# Side-chain changes in an antibody Fv directed at an archease domain

A protein surface that mixes charged and nonpolar side chains poses a double problem: a binder must cover the nonpolar groups while finding partners for the polar ones it removes from water. Here the surface belongs to an archease domain-containing protein from a Thermotogota bacterium. All structures and outcomes are computed, and none has been tested experimentally.

Target sequence: MSRKAKKVIRIEEVEHTADIRLRLCVEEIQEFYLGVVEAMRYLTGVEALSKAETVISLKLEGRLEDQIFDLGNELIFQLSRGFFPIALSKIGSELKVELGRVVQHPTVELKALTYHELKVTAFPNGFCTYLIFDV

Starting Fv: VH: EVQLVESGGGLVQPGGSLRLSCAASGFSISLSSIHWVRQAPGKGLEWVAVVKIWTGKTNYADSVKGRFTISADTSKNTAYLQMNSLRAEDTAVYYCSRVLGYVIGSVQYWGQGTLVTVSS VL: DIQMTQSPSSLSASVGDRVTITCRASQDIFYDLAWYQQKPGKAPKLLIYSDDKRQSGVPSRFSGSRSGTDFTLTISSLQPEDFATYYCQQHDFSGSFSTFGQGTKVEIK

Predicted complex (target, then binder):
């Protein structure tokens, strides 16, 4: 019996400005936080040490799209400081992010995650949004 | 540098048990999917199991379901494959690999493998 | 479950030949597909990820492409070091499952 079809992240370079566009799909809403981390690792090739150097907390405010936007832009900032996530924990309305020191530096410099096309859409087997990064 | 090192392979009789380890260094497995893939002598690659560490979700190939258990200990940055009720057809080199589960389904890093031989 | 049917199971070719290997997925869904090279006694080596992206250090003679559920690895001009077995791999989007093709052995003619 066939497995149900699942959506896969496909990278689409649509405009030849300083933008990168990808589609992130998850089975459950809370997977979007890990999905943002995975998308950034995919785009940049970054790796960090498994020992937490520091910890930050993000207040998860507004709609899910706002939370994804805030997380993405916070992680871009932390990456510019040489840190990247090694663990995530959601505790109520806060996301605890354990950060490790980068040892495999990004091959692409991300400047911002934009609101452009950032809209979580429900599907029978999951949820998807586009993520558009300025580079 | 990013590394995965498998250990725990060896010779075992049918019906026996082994526990394989996959020790990671240079990255945290906390946000990774760790897979086990095996290759019987002279045969192709066969996917065995996955643990999606952040969610705790696991899955297994039908050929090992009920006999093998995949797990991880993030404090040791190590994944494990507990293999019970071993059969001759489980004889293979076992590789662990790291995959970005939500974005890309491709294997980015492989270990060197550990040999499991199931023989009377 | 998604089946990956790889063809041919083996082929013979000469240095300089253009070689094409195909994987077909049993379902028309979105996936990323990878290609690996494996030489005897060694672990598989990633060649192509995300359908058509070459891994760092992989020669430009290797290319990947996709048309619907058909995925192709092409070696534009076969070199002596390219005689090996090649595998395609897909991962289910949910991360709960993965499948390899059966492999294609490329042999010297």
């Amino acid at each position: 019996m066939s497995r149900k079809a699942k959506k896969v992240i496909r990278i689409e370079e649509v405009e030849h400005t300083a933008d990168i566009r990808l589609r992130l799909c998850v089975e459950e809403i809370q997977e979007f936080y890990l999905g943002v981390v995975e998308a950034m690792r995919y785009l940049t090739g970054v790796e960090a040490l498994s020992k937490a150097e520091t910890v930050i907390s993000l207040k998860l405010e507004g709609r899910l799209e706002d939370q994804i936007f805030d997380l993405g832009n916070e992680l871009i900032f932390q990456l510019s400081r040489g840190f990247f996530p090694i663990a995530l924990s959601k505790i109520g309305s806060e996301l605890k992010v354990e950060l490790g020191r980068v040892v495999q530096h990004p091959t692409v410099e991300l400047k911002a995650l934009t609101y452009h096309e950032l809209k979580v859409t429900a599907f029978p087997n999951g949820f998807c949004t586009y993520l558009i990064f300025d580079v | 540098e990013v590394q995965l090192v498998e250990s725990g392979g060896g010779l075992v009789q049918p019906g026996g048990s082994l526990r394989l380890s996959c020790a990671a260094s240079g990255f945290s497995i906390s946000l990774s999917s760790i897979h086990w893939v095996r290759q019987a002598p002279g045969k192709g690659l066969e996917w065995v199991a996955v643990v999606k560490i952040w969610t705790g979700k696991t899955n297994y190939a039908d050929s090992v379901k009920g006999r093998f258990t995949i797990s991880a200990d993030t404090s040791k940055n190590t994944a494990y494959l507990q293999m019970n009720s071993l059969r001759a057809e489980d004889t293979a080199v076992y590789y662990c690999s790291r995959v970005l589960g939500y974005v890309i389904g491709s294997v980015q890093y492989w270990g060197q493998g550990t040999l499991v031989t199931v023989s009377s | 479950d998604i089946q990956m049917t790889q063809s041919p199971s083996s082929l013979s070719a000469s240095v300089g030949d253009r070689v094409t290997i195909t994987c077909r997925a049993s379902q028309d869904i979105f996936y990323d597909l990878a290609w690996y090279q494996q030489k005897p006694g060694k672990a598989p080596k990633l060649l192509i990820y995300s359908d058509d992206k070459r891994q760092s250090g992989v020669p430009s003679r290797f290319s990947g492409s996709r048309s619907g559920t058909d995925f192709t690895l092409t070696i534009s001009s076969l070199q002596p070091e390219d005689f090996a077995t090649y595998y395609c791999q897909q991962h289910d989007f949910s991360g709960s499952f993965s499948t390899f093709g059966q492999g294609t052995k490329v042999e010297i003619k």

Numbering is sequential along each chain, and binder residues are labelled heavy or light. The starting design, which has no reliable modelled pose, is the first running best.

## Heavy Gly26Thr/Leu31Ser

For heavy Gly26Thr/Leu31Ser, the predicted outcome is a loss of affinity. Both changes make the first heavy loop more polar, but neither design docks convincingly, so contacts cannot explain the difference.

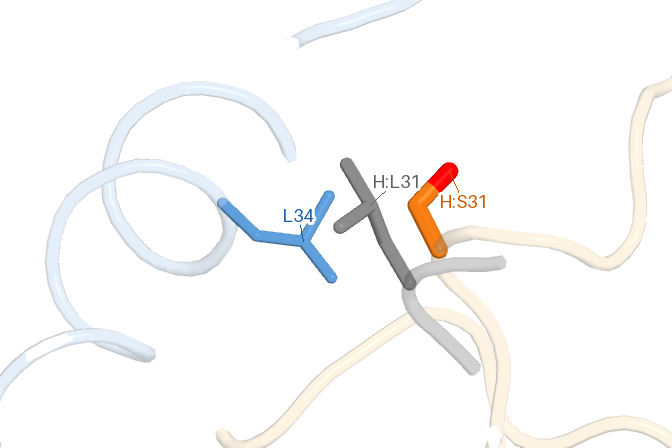
Heavy Leu31Ser near target Leu34, with the old binder laid onto the new pose; close-ups show old side chains gray, new ones orange and target residues blue. Here and below, any dashes link polar atoms that lie close in one sampled model; the text goes by what most predictions agree on, which may be fewer bonds.

## Heavy Trp54Phe/Gly101Gln

With heavy Trp54Phe/Gly101Gln, predicted association is strongly favored over the running best. A credible pose emerges: heavy Phe54 lies against target Gln30, Leu34 and Leu88, and the backbone of heavy Gln101 hydrogen-bonds to target Glu38. The smaller ring may fit this largely nonpolar patch better, and replacing glycine may steady the third heavy loop. Their contributions are inseparable, and both are carried forward.

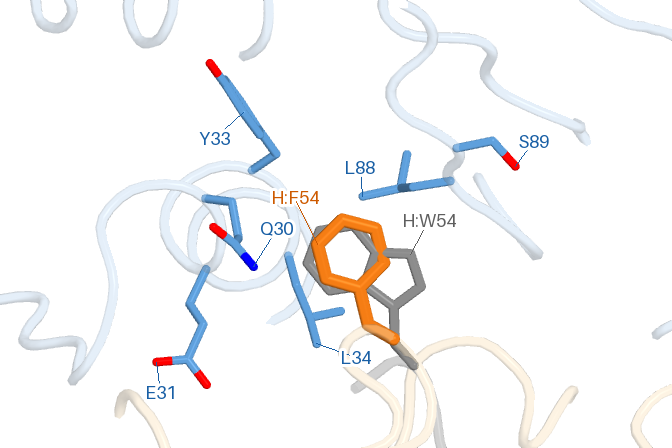
Heavy Trp54Phe with target Gln30, Leu34 and Leu88.

## Heavy Gln101Pro/Val103Ile

The heavy Gln101Pro/Val103Ile mutant looks like a large step backward in predicted binding. The pose becomes uncertain. Proline has no amide hydrogen to offer target Glu38, while isoleucine adds bulk where heavy Val103 meets target Glu38, Ala39 and Tyr42. Either could be responsible.

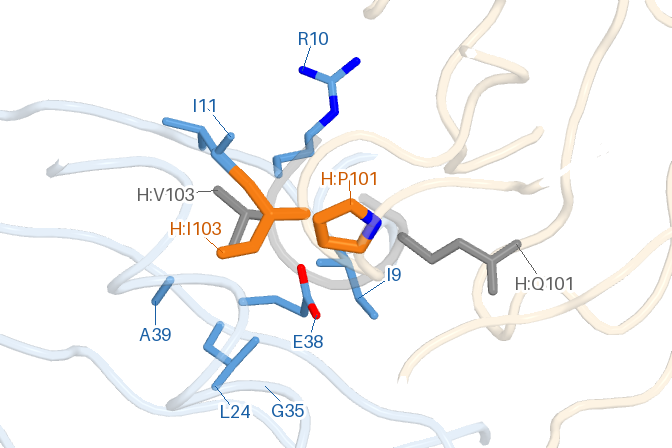
Heavy Gln101Pro/Val103Ile with target Ile11, Glu38 and Ala39.

## Heavy Tyr102Arg/light Asp51Asn

Heavy Tyr102Arg/light Asp51Asn brings a large predicted loss of affinity. No dependable pose remains. Heavy Tyr102 rests on target Val26, Leu34 and Gly35 and hydrogen-bonds to Glu31 and, through its backbone, Glu38. Arginine complements those acids but probably replaces the ring's packing poorly. Light Asp51 has no persistent contact, though an indirect effect remains possible.

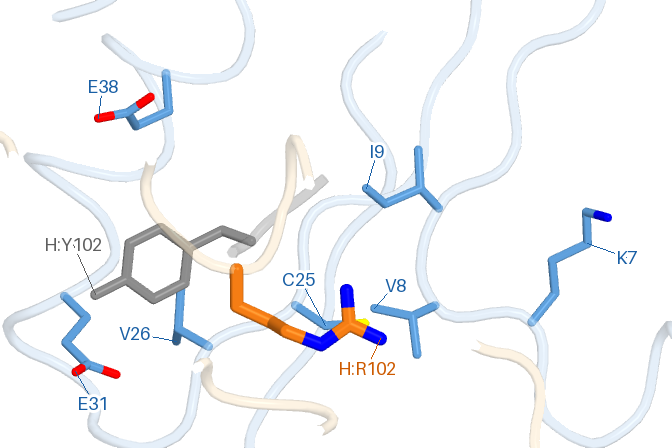
Heavy Tyr102Arg with target Val26, Glu31 and Glu38.

## Heavy Ser28Val/Tyr102Arg

For the binder carrying heavy Ser28Val/Tyr102Arg, modelled association is strongly disfavored. Docking is again unreliable. Heavy Ser28 touches target Ser50 and hydrogen-bonds to the backbone of target Ile86. Valine lacks its hydroxyl, but the simultaneous loss of the tyrosine obscures that cost.

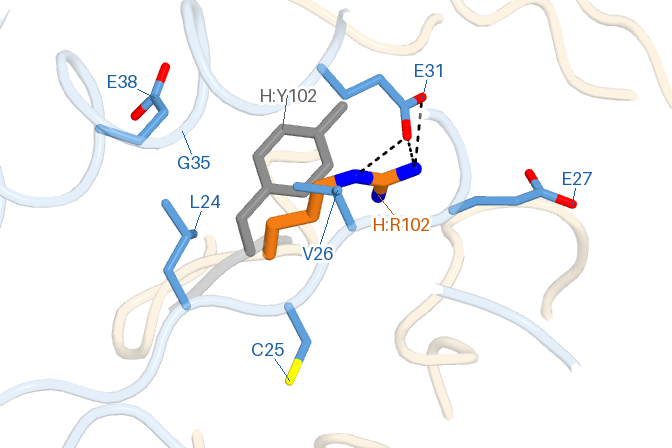
Heavy Tyr102Arg with target Val26, Glu31, Gly35 and Glu38.

## Heavy Val103Tyr/light Phe30Asp

In the model, heavy Val103Tyr/light Phe30Asp is a major setback. The Fv has no settled placement. Tyrosine may be too large for the place heavy Val103 occupies against the target helix, and aspartate removes the light-chain ring touching target Ala5. Neither effect is isolated.

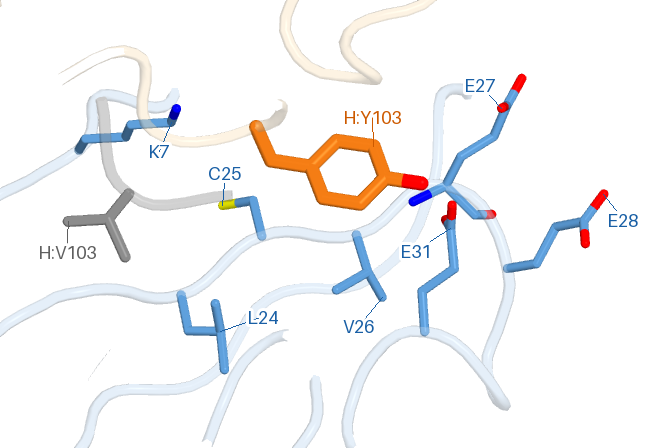
Heavy Val103Tyr, laid onto the earlier design's pose, with target Leu24, Val26 and Glu31.

## Heavy Gln101Pro

For heavy Gln101Pro alone, the prediction is a large loss of affinity. Proline thus suffices to unsettle the pose without any change at heavy 103. It plausibly removes the backbone donor to target Glu38 and constrains the loop beside heavy Tyr102.

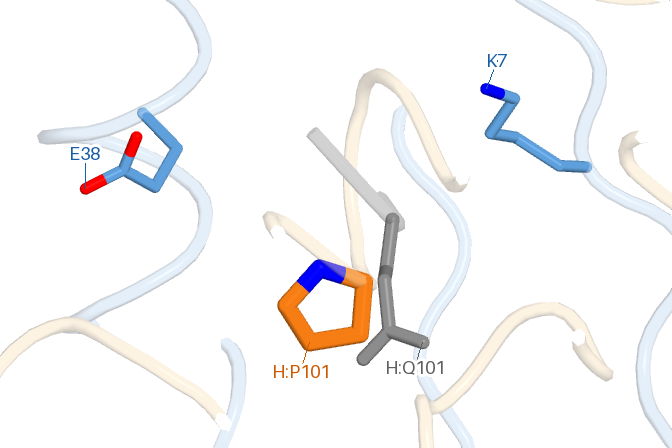
Heavy Gln101Pro with target Lys7 and Glu38.

## Heavy Phe54Leu/Gln101Asn

With heavy Phe54Leu/Gln101Asn, computed association is strongly disfavored relative to the running best. No trustworthy pose survives. Leucine stays nonpolar but lacks the flat face presented to target Leu34 and Leu88, and asparagine shortens the residue whose backbone engages target Glu38.

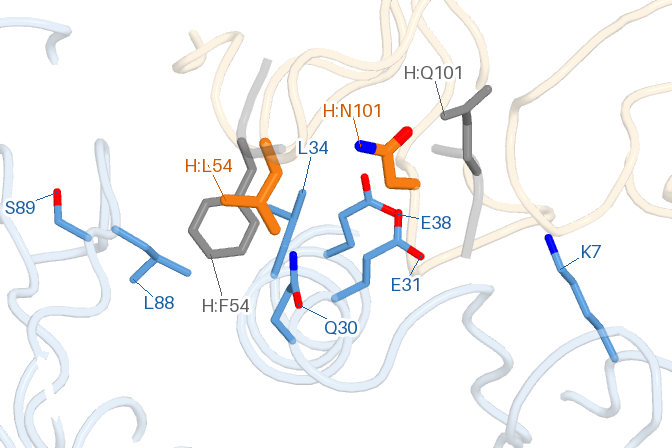
Heavy Phe54Leu/Gln101Asn, laid onto the earlier design's pose, with target Leu34, Glu38 and Leu88.

## Heavy Gln101Asn

The heavy Gln101Asn mutant looks like a step backward in predicted affinity. A pose persists, but heavy Asn101 only grazes target Glu38, and the backbone hydrogen bonds from heavy 101 and 102 both disappear. Asparagine retains its backbone amide, so the side chain presumably influences loop shape. The deeper loss in the preceding trial suggests that heavy Phe54Leu carries an additional cost.

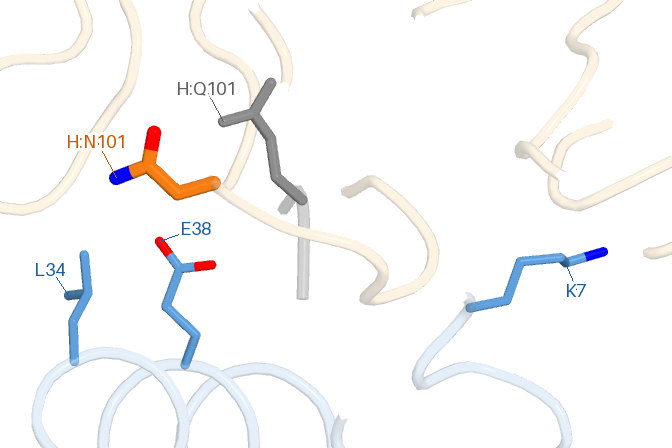
Heavy Gln101Asn with target Lys7, Leu34 and Glu38.

## Heavy Leu31Glu/Tyr102Arg

For heavy Leu31Glu/Tyr102Arg, the expected outcome is a large loss of affinity. The pose is no longer credible. Heavy Leu31 covers target Leu34 and the strand from Pro85 to Leu88, a nonpolar setting likely to penalize a carboxylate. Arginine at heavy 102, however, again confounds the comparison.

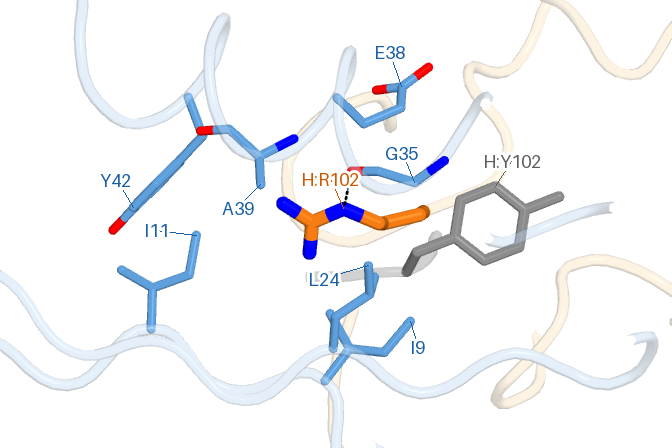
Heavy Tyr102Arg with target Leu24, Gly35 and Glu38.

## Heavy Ser30Thr/Lys52Asn

For the binder carrying heavy Ser30Thr/Lys52Asn, predicted association is strongly disfavored. The docking becomes doubtful. Heavy Ser30 hydrogen-bonds to the backbone of target Ile86 and touches Ala87, where threonine's extra methyl may intrude. Neutral asparagine cannot reproduce the salt bridges from heavy Lys52 to target Glu27 and Glu31. Both explanations remain open.

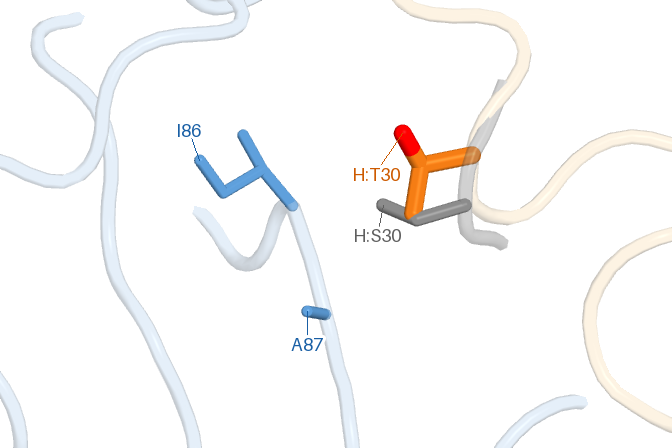
Heavy Ser30Thr with target Ile86 and Ala87.

## Heavy Tyr102Met

The heavy Tyr102Met mutant is modelled as a large step backward. This change alone leaves no reliable pose. Methionine offers neither a ring for target Val26, Leu34 and Gly35 nor a hydroxyl for Glu31, suggesting that hydrophobicity alone is insufficient here.

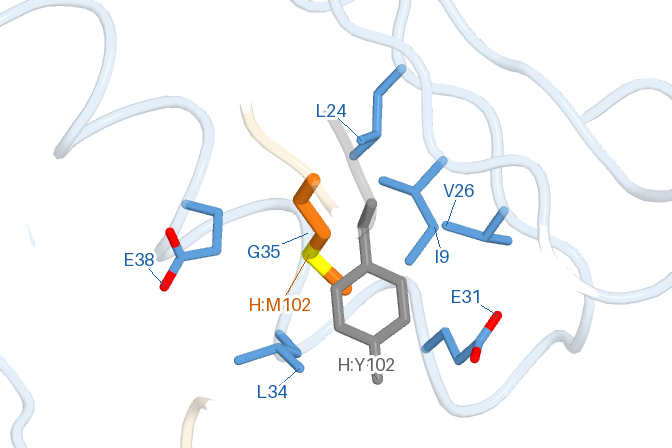
Heavy Tyr102Met with target Val26, Glu31, Leu34 and Gly35.

## Heavy Ser30Asn/Arg98Asp

Heavy Ser30Asn/Arg98Asp gives a predicted loss of affinity. The pose shifts, and heavy Asn30 bonds to the backbone of target Leu88 instead of Ile86. Heavy Asp98 escapes the arginine's like-charge approach to target Arg41 but forfeits its salt bridge to Glu47. Heavy Phe54 and Thr55 gain packing on target Tyr33 and Gln30, apparently too little to offset these changes and the contacts lost with target Tyr42, Ser50 and Pro85.

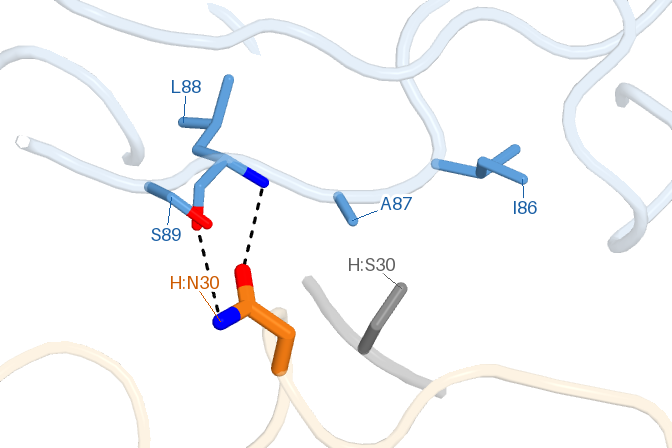
Heavy Ser30Asn with target Ile86, Ala87 and Leu88.

## Heavy Ser28Glu

With heavy Ser28Glu, modelled association is strongly disfavored relative to the running best. The Fv loses its defined placement. Serine fits against target Ser50 and Ile86 and bonds to the latter's backbone, whereas glutamate is probably too long and cannot donate a side-chain hydrogen bond.

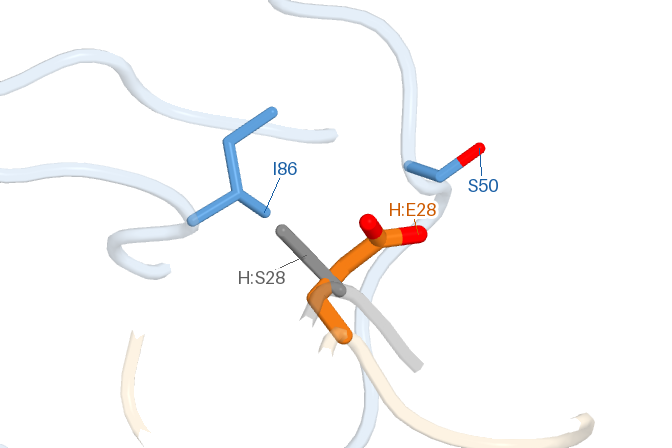
Heavy Ser28Glu with target Ser50 and Ile86.

## Heavy Leu31Ile

The heavy Leu31Ile mutant looks like a large improvement in predicted binding. Isoleucine keeps target Leu34, Ile86 and Ala87 but gives up Pro85 and Leu88. Elsewhere, heavy Val103 gains a backbone hydrogen bond to target Glu38, and light Phe30 reaches target Phe123. The β-branched shape may therefore seat the whole Fv better despite less local contact. The change is carried forward.

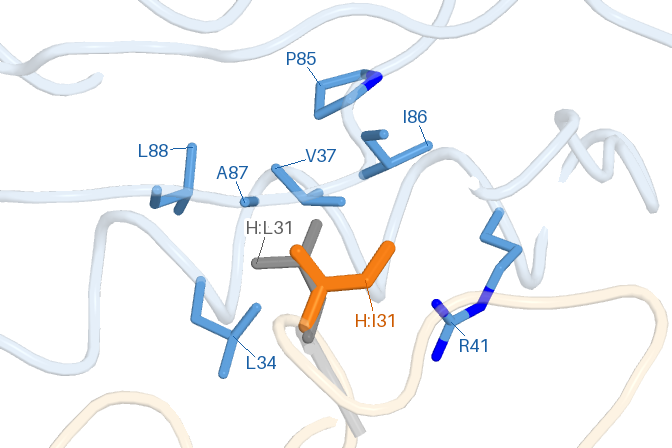
Heavy Leu31Ile with target Leu34 and Pro85 through Leu88.

## Heavy Ile53Pro

For heavy Ile53Pro, the predicted outcome is a large loss of affinity. The pose becomes unreliable, although heavy Ile53 makes no lasting target contact. Proline may distort the loop that positions its neighbors, heavy Lys52 and Phe54.

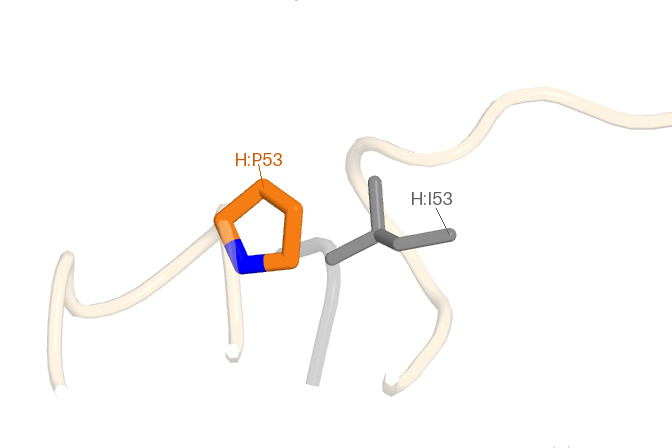
Heavy Ile53Pro, with no target residue close enough to be drawn.

## Heavy Ser32Asn/Gly105Pro

For the binder carrying heavy Ser32Asn/Gly105Pro, predicted association is favored over the running best. Heavy Asn32 hydrogen-bonds to target Arg41, which serine scarcely reaches, and heavy Phe54 adds contact with target Ser89. Heavy 105 has no stable target contact before or after, though proline may stiffen the loop. Both changes are kept, with neither credited separately.

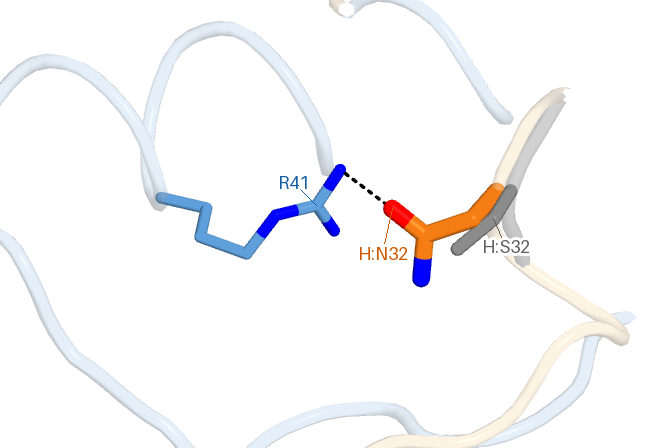
Heavy Ser32Asn with target Arg41.

## The resulting interface

The best design overall carries heavy Leu31Ile/Ser32Asn/Trp54Phe/Gly101Gln/Gly105Pro. Its interface is modelled with confidence, and its predicted binding far exceeds that of the start.

Final Fv: VH: EVQLVESGGGLVQPGGSLRLSCAASGFSISINSIHWVRQAPGKGLEWVAVVKIFTGKTNYADSVKGRFTISADTSKNTAYLQMNSLRAEDTAVYYCSRVLQYVIPSVQYWGQGTLVTVSS VL: DIQMTQSPSSLSASVGDRVTITCRASQDIFYDLAWYQQKPGKAPKLLIYSDDKRQSGVPSRFSGSRSGTDFTLTISSLQPEDFATYYCQQHDFSGSFSTFGQGTKVEIK

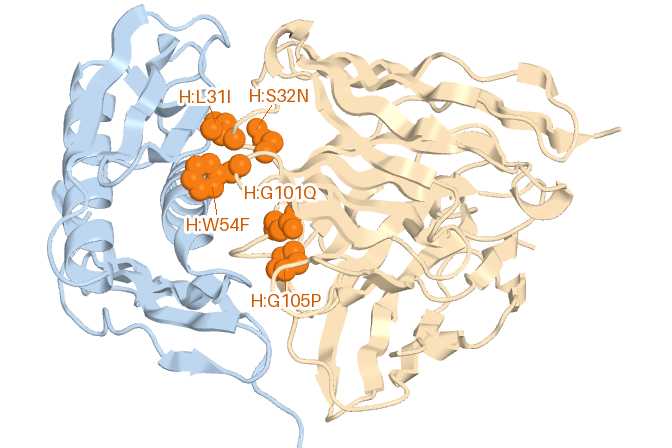
The final complex, with the target pale blue, the binder pale orange and side chains that differ from the start as orange spheres.

The predictions favor a third heavy loop fitted against the target helix around Glu38. Glutamine at heavy 101, tyrosine at 102 and compact valine at 103 all engage that acid through their backbones, while the tyrosine also packs broadly and bonds to target Glu31. Around target Leu34 and the Ile86 strand, they favor nonpolar shapes, isoleucine at heavy 31 and phenylalanine at 54, with small serines at 28 and 30.

The favored design also pairs heavy Asn32 with target Arg41, heavy Lys52 and Lys57 with the acidic region around target Glu27, and heavy Arg98 with target Glu47. Light Phe30, Tyr49 and Phe93 add aromatic contacts, although none of these pairings or rings is tested alone.

The clearest changes to avoid, according to the predictions, are proline at heavy 53 or 101, asparagine at 101, glutamate at 28 and loss of the tyrosine at 102.